User: The target is the ADA regulatory protein (methylated-DNA-protein-cysteine methyltransferase) from Gammaproteobacteria.

Target sequence: MKITDSMQCDIWYQALLERAVEYTGVFFVGVKTTGVFCISVCRARKPRRENVEFYNDFKSALDAGFRPCKVCRPTENARTAPAFVETSAPPAARSSKGPPQR

Starting nanobody, numbered sequentially: QWQLVESGGGLVQAGGSLRLSCTASGFTVSTVLMGWYRQTAGNEREWVAAITSYGDTNYADSVKGRFTISRDNAKNTVYLQMNSLKPEDTAVYYCAAVDIRRARGRIPYYYWGQGTPVTVSS

Predicted complex (target, then binder):
């Protein structure tokens, strides 16, 4: 379905900006200006926040009238990526200490 | 090592203004999703505002037009400018850094400051 919760959309937009492989198949970004939808790792130029919509499955993006991006091929590459890939994150990020979120 | 320190809270009259600061160490604020949350006694934390690494900003409906999130990359600091304050804005305000790379798919890991209390008197 289309996801409209602002904080969830900002999280997914940040994942798009970082090309986070962990989010492959988790969300699909519909780009209103080009009419395509993408996965988080797409190499194409990243759209502005105001020009995107987020979906939790590619069928919903198709039903909304978006077509698959030819660069990232989201319907072919929507399979869940391997488990979380640790990157050059700051050492403190490994502690996972912090208050619960909502 | 990721640490956040909020400051700038206090007592202010309704209609007044206050600027909160959140200084980060261990990471660069311009590389992560940063946000402000607030919490009243007995309630869950409520999202207030966010700024992406590209500088895109978003706000909860209850604060749109009154609050502005911004950052100063030279100071590694995120701000919340709060204008036209109302008694309903009384809360402890928390800065958050969202590490979307520490999540397993859908729930990112949050780093929190200790909070800065804001009281808006009528």
């Amino acid at each position: 379905m289309k996801i409209t919760d602002s904080m969830q959309c900002d999280i997914w937009y940040q994942a798009l900006l970082e090309r986070a492989v962990e989010y492959t198949g988790v969300f699909f970004v519909g780009v209103k200006t080009t009419g395509v939808f993408c996965i988080s790792v797409c190499r194409a130029r990243k759209p502005r926040r105001e020009n995107v919509e987020f979906y939790n499955d590619f069928k919903s993006a198709l039903d909304a009238g978006f077509r698959p991006c030819k660069v990232c091929r989201p319907t072919e590459n929507a399979r869940t990526a391997p488990a979380f890939v640790e990157t050059s994150a700051p050492p403190a990020a490994r502690s996972s200490k912090g208050p619960p979120q909502r | 090592q990721w640490q956040l320190v909020e400051s700038g809270g206090g007592l202010v009259q309704a209609g007044g203004s206050l600027r909160l600061s959140c200084t980060a160490s261990g990471f660069t604020v311009s590389t992560v999703l940063m946000g402000w949350y607030r919490q009243t006694a007995g309630n869950e934390r409520e999202w207030v505002a966010a700024i992406t690494s590209y500088g895109d900003t978003n706000y909860a409906d209850s604060v749109k037009g009154r609050f502005t999130i911004s950052r100063d990359n030279a100071k590694n600091t995120v701000y919340l400018q709060m204008n036209s304050l109302k008694p309903e804005d009384t809360a402890v305000y928390y800065c958050a850094a969202v590490d979307i790379r520490r999540a397993r798919g859908r729930i990112p890991y949050y780093y929190w400051g200790q909070g800065t209390p804001v009281t808006v008197s009528s």

The structures and the direction of each binding change are computed predictions, unconfirmed by measurement.

In the first round, how does Pro108Leu look for binding? This CDR3 proline rests against target Ile11.

Advisor: Poor; predicted binding deteriorates. The variant cannot be placed reliably on the target, so its contacts are unknown. Proline's rigid ring may help shape the loop.

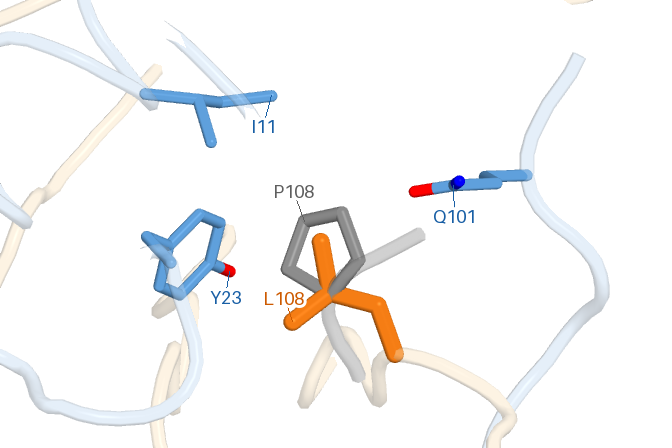
Pro108Leu laid onto the earlier pose, with the old side chain gray, the new one orange, and target Ile11, Tyr23 and Gln101 blue. Throughout, dashed lines are the polar contacts of just the one model drawn; only those that persist from model to model count as bonds in the text.

User: Tyr54 in CDR2 touches target Leu17. Verdict on Tyr54Asp?

Advisor: Beneficial, as predicted, and it carries forward. Aspartate keeps the Leu17 contact and adds a hydrogen bond to target Tyr13, the likely source of the gain. The pose also shifts, separating binder Asp56 from the like-charged target Glu50.

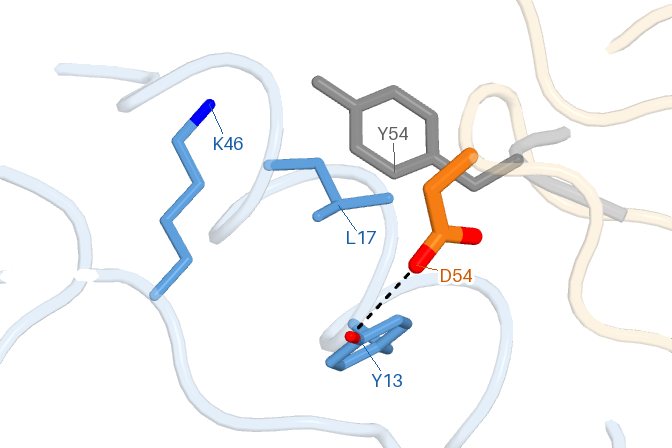
Tyr54Asp beside target Tyr13, Leu17 and Lys46.

User: Leu33 in CDR1 lies against target Asp10, Ile11 and Gln14. Is Leu33Val predicted to improve on the best design so far?

Advisor: No, a step backward. Valine touches target Met7 and Gln14 but loses Asp10 and Ile11. Despite new contacts elsewhere, the shorter side chain probably covers this helix less well.

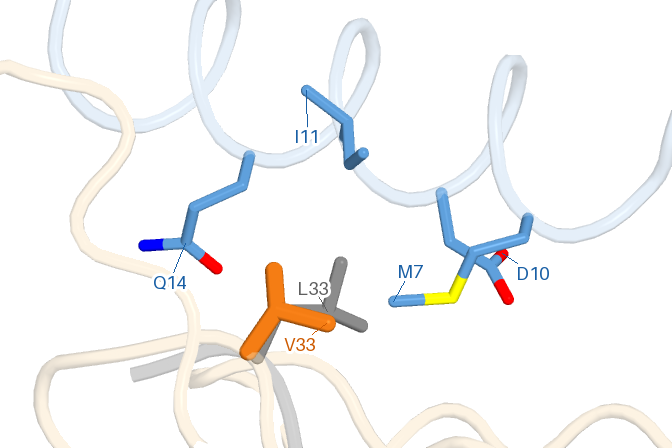
Leu33Val with target Met7, Asp10, Ile11 and Gln14.

User: Thr52 in CDR2 meets target Tyr13. How does Thr52Asp look?

Advisor: Very poor; computed binding deteriorates sharply. Aspartate touches target Tyr13 and Leu17, but binder Asp54 loses its hydrogen bond to Tyr13. A second negative charge beside Asp54, against largely nonpolar side chains, is plausibly costly.

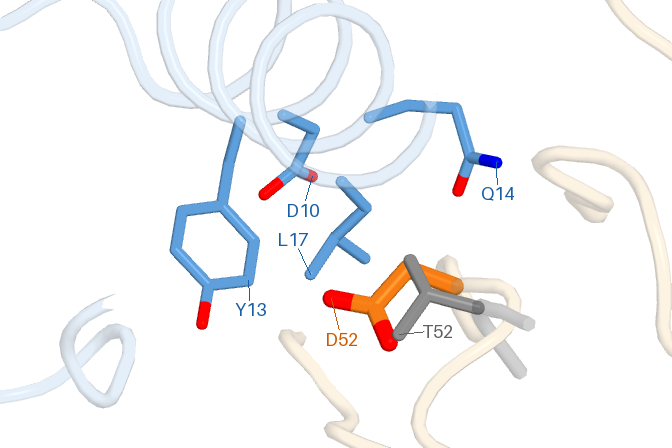
Thr52Asp among target Asp10, Tyr13, Gln14 and Leu17.

User: Ile100 in CDR3 nestles among target Ile11, Gln14, Ala15, Glu18 and Tyr23. Verdict on Ile100His?

Advisor: Neutral in the prediction, so isoleucine stays. Histidine keeps those neighbours and hydrogen-bonds to Tyr23 and the Ile11 backbone. However, binder Arg101 loses its salt bridge to target Glu18, perhaps cancelling the benefit.

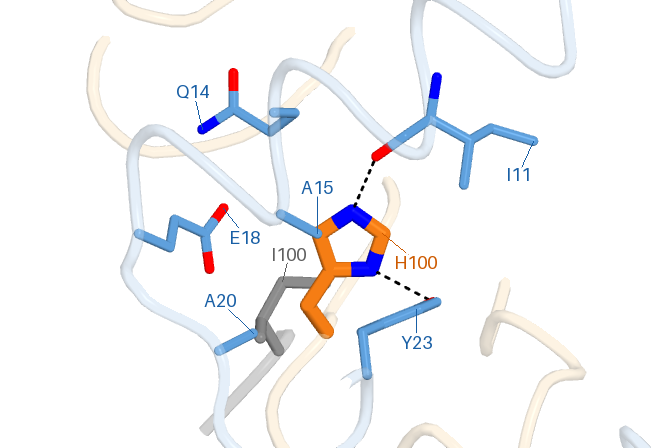
Ile100His with target Ile11, Gln14, Ala15, Glu18 and Tyr23.

User: Arg106 in CDR3 contacts target Val85. Is Arg106Lys predicted to be an improvement?

Advisor: No, roughly equal. Lysine only grazes target Glu86 in a shifted pose. One long, positive side chain seems to serve about as well as the other.

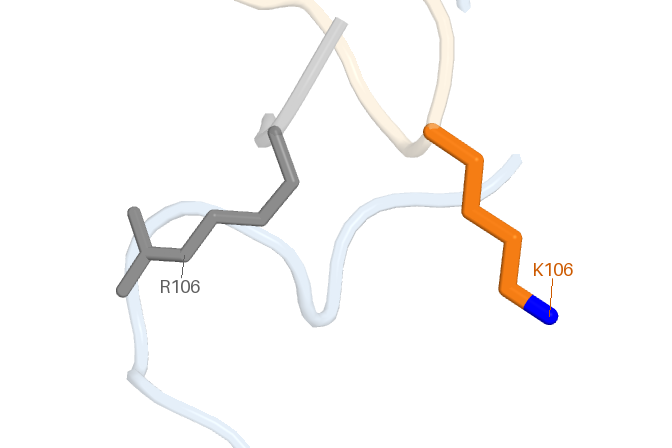
Arg106Lys, with the old binder laid onto the new pose and no target residue close enough to draw.

User: Asp56 in CDR2 sits against target Arg49. How does Asp56Glu look?

Advisor: Unremarkable, with modelled binding about unchanged. Glutamate keeps the same charge and the same partner, so its extra length apparently adds little.

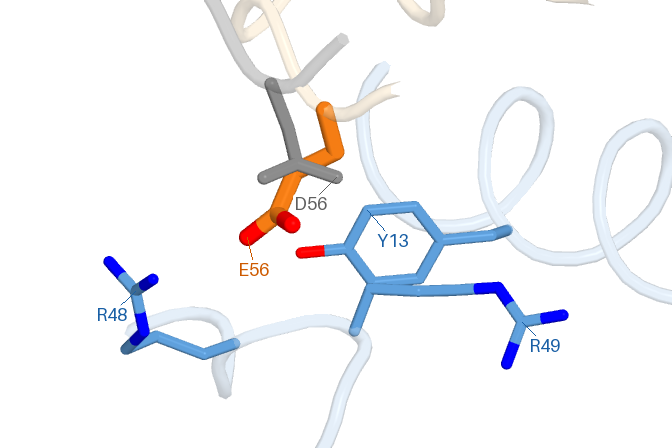
Asp56Glu near target Tyr13, Arg48 and Arg49.

User: Back to binder Ile100, which touches target Ile11, Gln14, Ala15, Glu18 and Tyr23. Verdict on Ile100Val?

Advisor: Predicted to be beneficial, so it joins Asp54 in the best design so far. Valine keeps all those contacts except Ile11, while binder Arg101 now leans on target Glu18 without a salt bridge. A slightly smaller side chain may settle better, though the contacts don't clearly explain the gain.

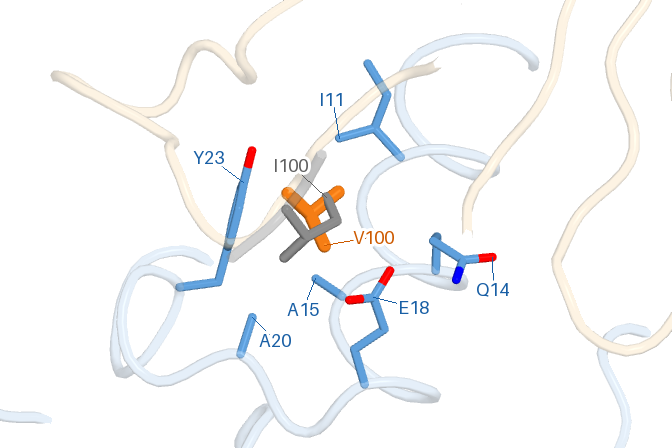
Ile100Val, with the old binder laid onto the new pose, amid target Ile11, Gln14, Ala15, Glu18 and Tyr23.

User: Asn58 in CDR2 touches and hydrogen-bonds to target Asp10. Is Asn58Tyr expected to improve binding?

Advisor: No, a large step backward in the prediction. No dependable pose emerges. The bulky ring probably cannot reproduce asparagine's close polar contact.

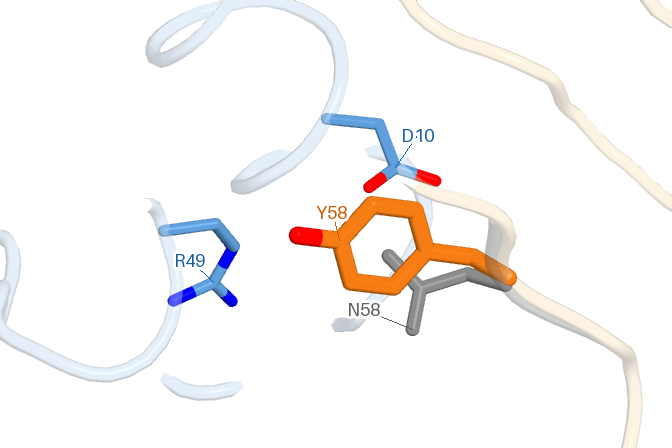
Asn58Tyr laid onto the earlier pose, beside target Asp10 and Arg49.

User: Arg102 in CDR3 just brushes target Pro99 and Pro100. How does Arg102Glu look?

Advisor: Poor; predicted binding weakens. Glutamate forms a salt bridge with target Lys97, but binder Val100 loses target Glu18 and binder Ala103 loses target Tyr23. Those losses may outweigh the bridge and the other contacts gained.

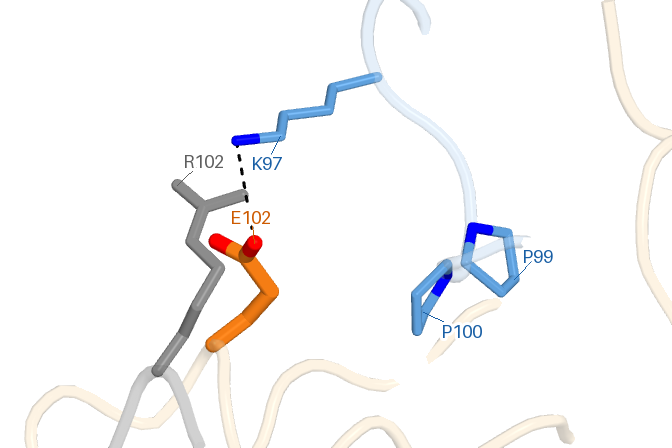
Arg102Glu with target Lys97, Pro99 and Pro100.

User: Arg104 in CDR3 leans on target Phe84. Verdict on Arg104Glu?

Advisor: Neutral, as computed. Glutamate finds no lasting partner on the target, which suggests that neither the old contact nor the positive charge matters much.

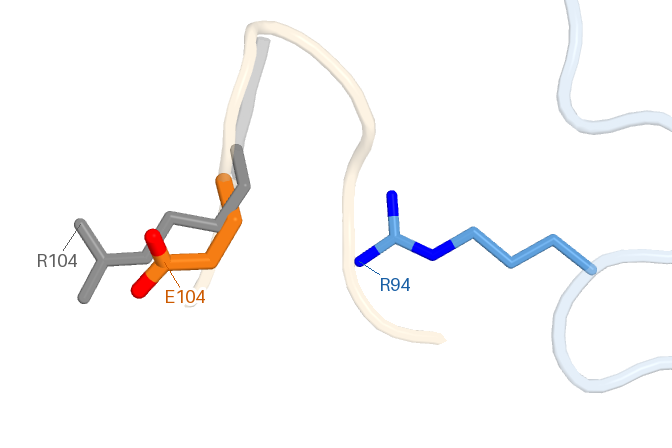
Arg104Glu, with the old binder laid onto the new pose, near target Arg94.

User: Ala50 in CDR2 scarcely reaches target Asp10. Is Ala50His predicted to beat the best design so far?

Advisor: No, roughly equal, so alanine stays. Histidine touches target Met7 and Asp10 and hydrogen-bonds to the latter. The cost of accommodating a larger polar group may offset these contacts.

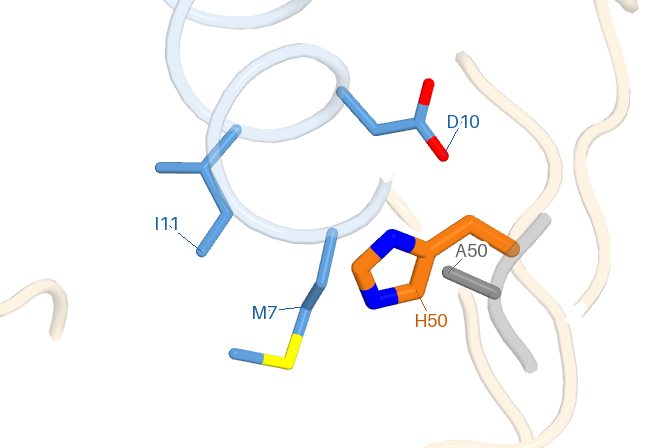
Ala50His beside target Met7, Asp10 and Ile11.

User: Binder Val100 fits against target Gln14, Ala15, Glu18 and Tyr23. How does Val100Ala look?

Advisor: Very poor; modelled binding falls steeply. Alanine retains only Ala15, and binder Arg101 loses both its contact with target Ala20 and its salt bridge to Glu22. A methyl group seems too small to fill this site and support the loop.

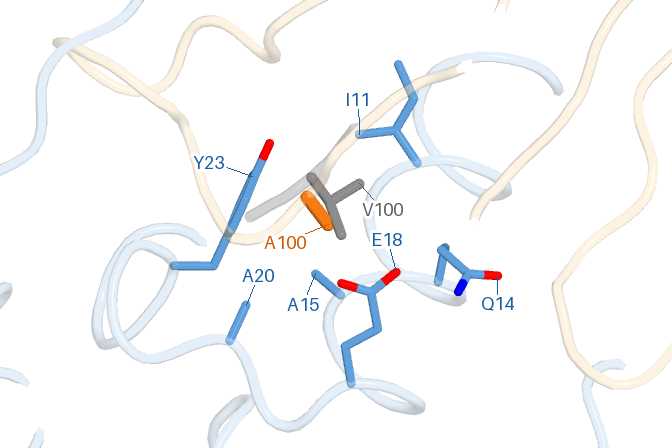
Val100Ala among target Gln14, Ala15, Glu18, Ala20 and Tyr23.

User: In the best design so far, binder Arg106 lies against target Val26. Verdict on Arg106Gly?

Advisor: Beneficial in the prediction, and it is kept alongside Asp54 and Val100. Glycine only skims target Tyr23 and Val26, but in the shifted pose binder Tyr109 touches target Ser95 and hydrogen-bonds to the backbone of Ser95 and Ser96. Less bulk or more flexibility may let CDR3 settle against that loop.

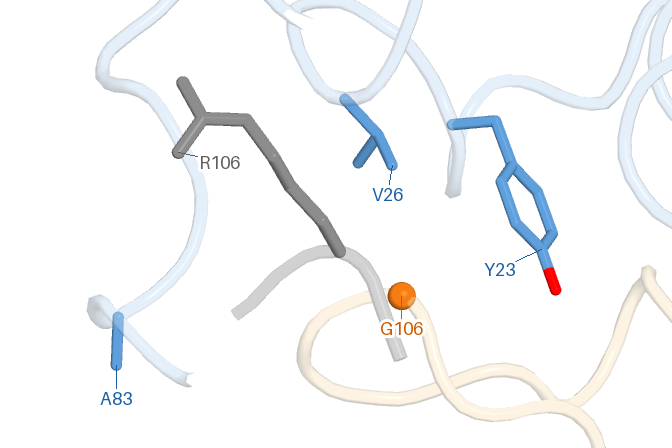
Arg106Gly with target Tyr23, Val26 and Ala83.

User: Binder Asp54 hydrogen-bonds to target Tyr13 and touches Leu17. Is Asp54Arg predicted to be an improvement?

Advisor: No, about level, so aspartate remains. Arginine keeps both interactions and adds a hydrogen bond to the backbone of target Pro47, while binder Thr52 loses Tyr13. Since opposite charges fare alike, the bond to Tyr13 probably matters more than charge.

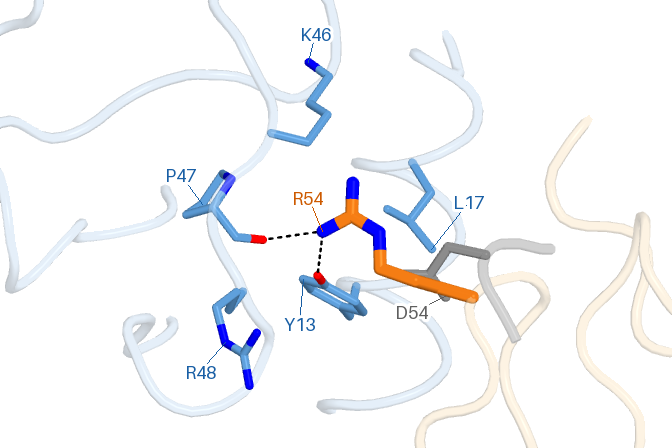
Asp54Arg beside target Tyr13, Leu17 and Pro47.

User: With Gly106 in place, binder Val100 still contacts target Gln14, Ala15, Glu18 and Tyr23. How does Val100Ala look in this round?

Advisor: Poor; computed binding deteriorates again, though less steeply. Alanine makes only glancing contact with target Glu18, Ala20, Glu22 and Tyr23, and binder Tyr109 loses its hydrogen bonds to target Ser95 and Ser96. Underfilling this site appears to unsettle other parts of CDR3.

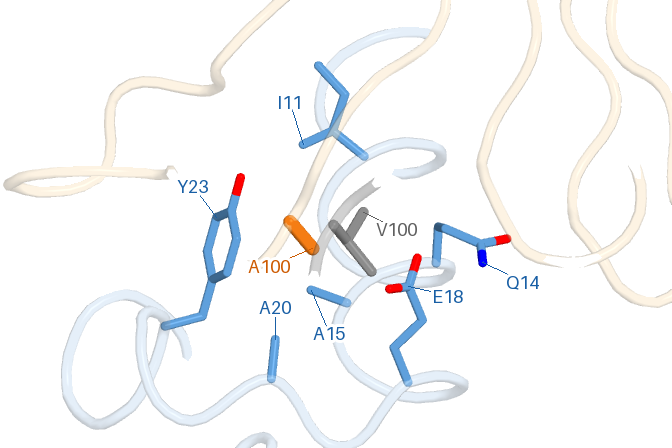
Val100Ala with target Gln14, Ala15, Glu18, Ala20 and Tyr23.

User: Tyr110 in CDR3 touches target Ser95 and makes backbone-to-backbone hydrogen bonds with Arg94 and Ser96. Verdict on Tyr110Arg?

Advisor: Predicted to be detrimental. Arginine loses those contacts and only brushes target Met7, Ile11 and Gln101. Binder Tyr109 and Tyr111 also part from target Arg94 and Ser96, respectively. Tyrosine may hold this stretch in position for backbone pairing.

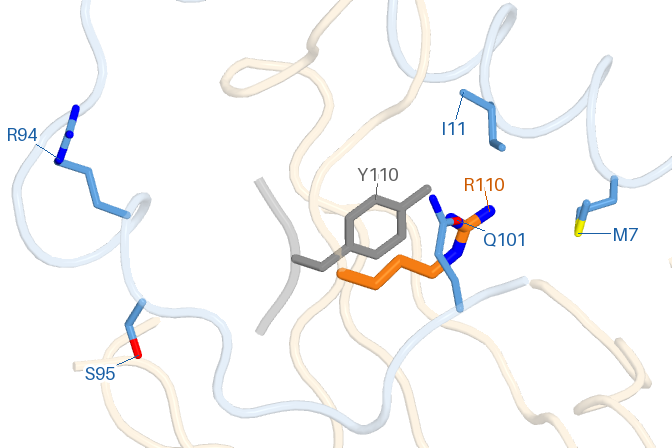
Tyr110Arg with target Met7, Ile11, Arg94, Ser95 and Gln101.

User: Which design is best overall?

Advisor: The Tyr54Asp/Ile100Val/Arg106Gly variant, which has a confidently modelled interface and is predicted to bind far better than the start.

Its sequence: QWQLVESGGGLVQAGGSLRLSCTASGFTVSTVLMGWYRQTAGNEREWVAAITSDGDTNYADSVKGRFTISRDNAKNTVYLQMNSLKPEDTAVYYCAAVDVRRARGGIPYYYWGQGTPVTVSS

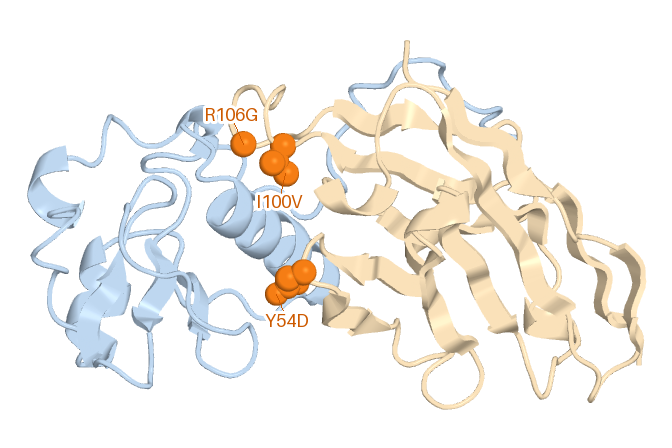
The whole final complex, with the target pale blue, the binder pale orange and Tyr54Asp/Ile100Val/Arg106Gly as orange spheres.

User: What does this target want from a binder?

Advisor: The predictions favor a close fit along the target's helical surface from Asp10 to Tyr23. On the binder, that means leucine at 33 and a medium-sized side chain at 100, with valine the best tried and Arg101 beside it pairing with target Glu22. In CDR2, they favor uncharged threonine at 52, a hydrogen-bond partner for target Tyr13 at 54, and asparagine at 58 facing target Asp10.

They also favor glycine at 106, proline at 108 and tyrosine at 110, in a CDR3 whose Tyr109 and Tyr110 bond to the target's backbone from Arg94 to Ser96.

They disfavor shrinking binder position 33 to valine or 100 to alanine, an acid at 52 or 102, a bulky ring at 58, leucine at 108 and arginine at 110. An added hydrogen bond or salt bridge often brings no predicted gain when neighbouring contacts are lost with it.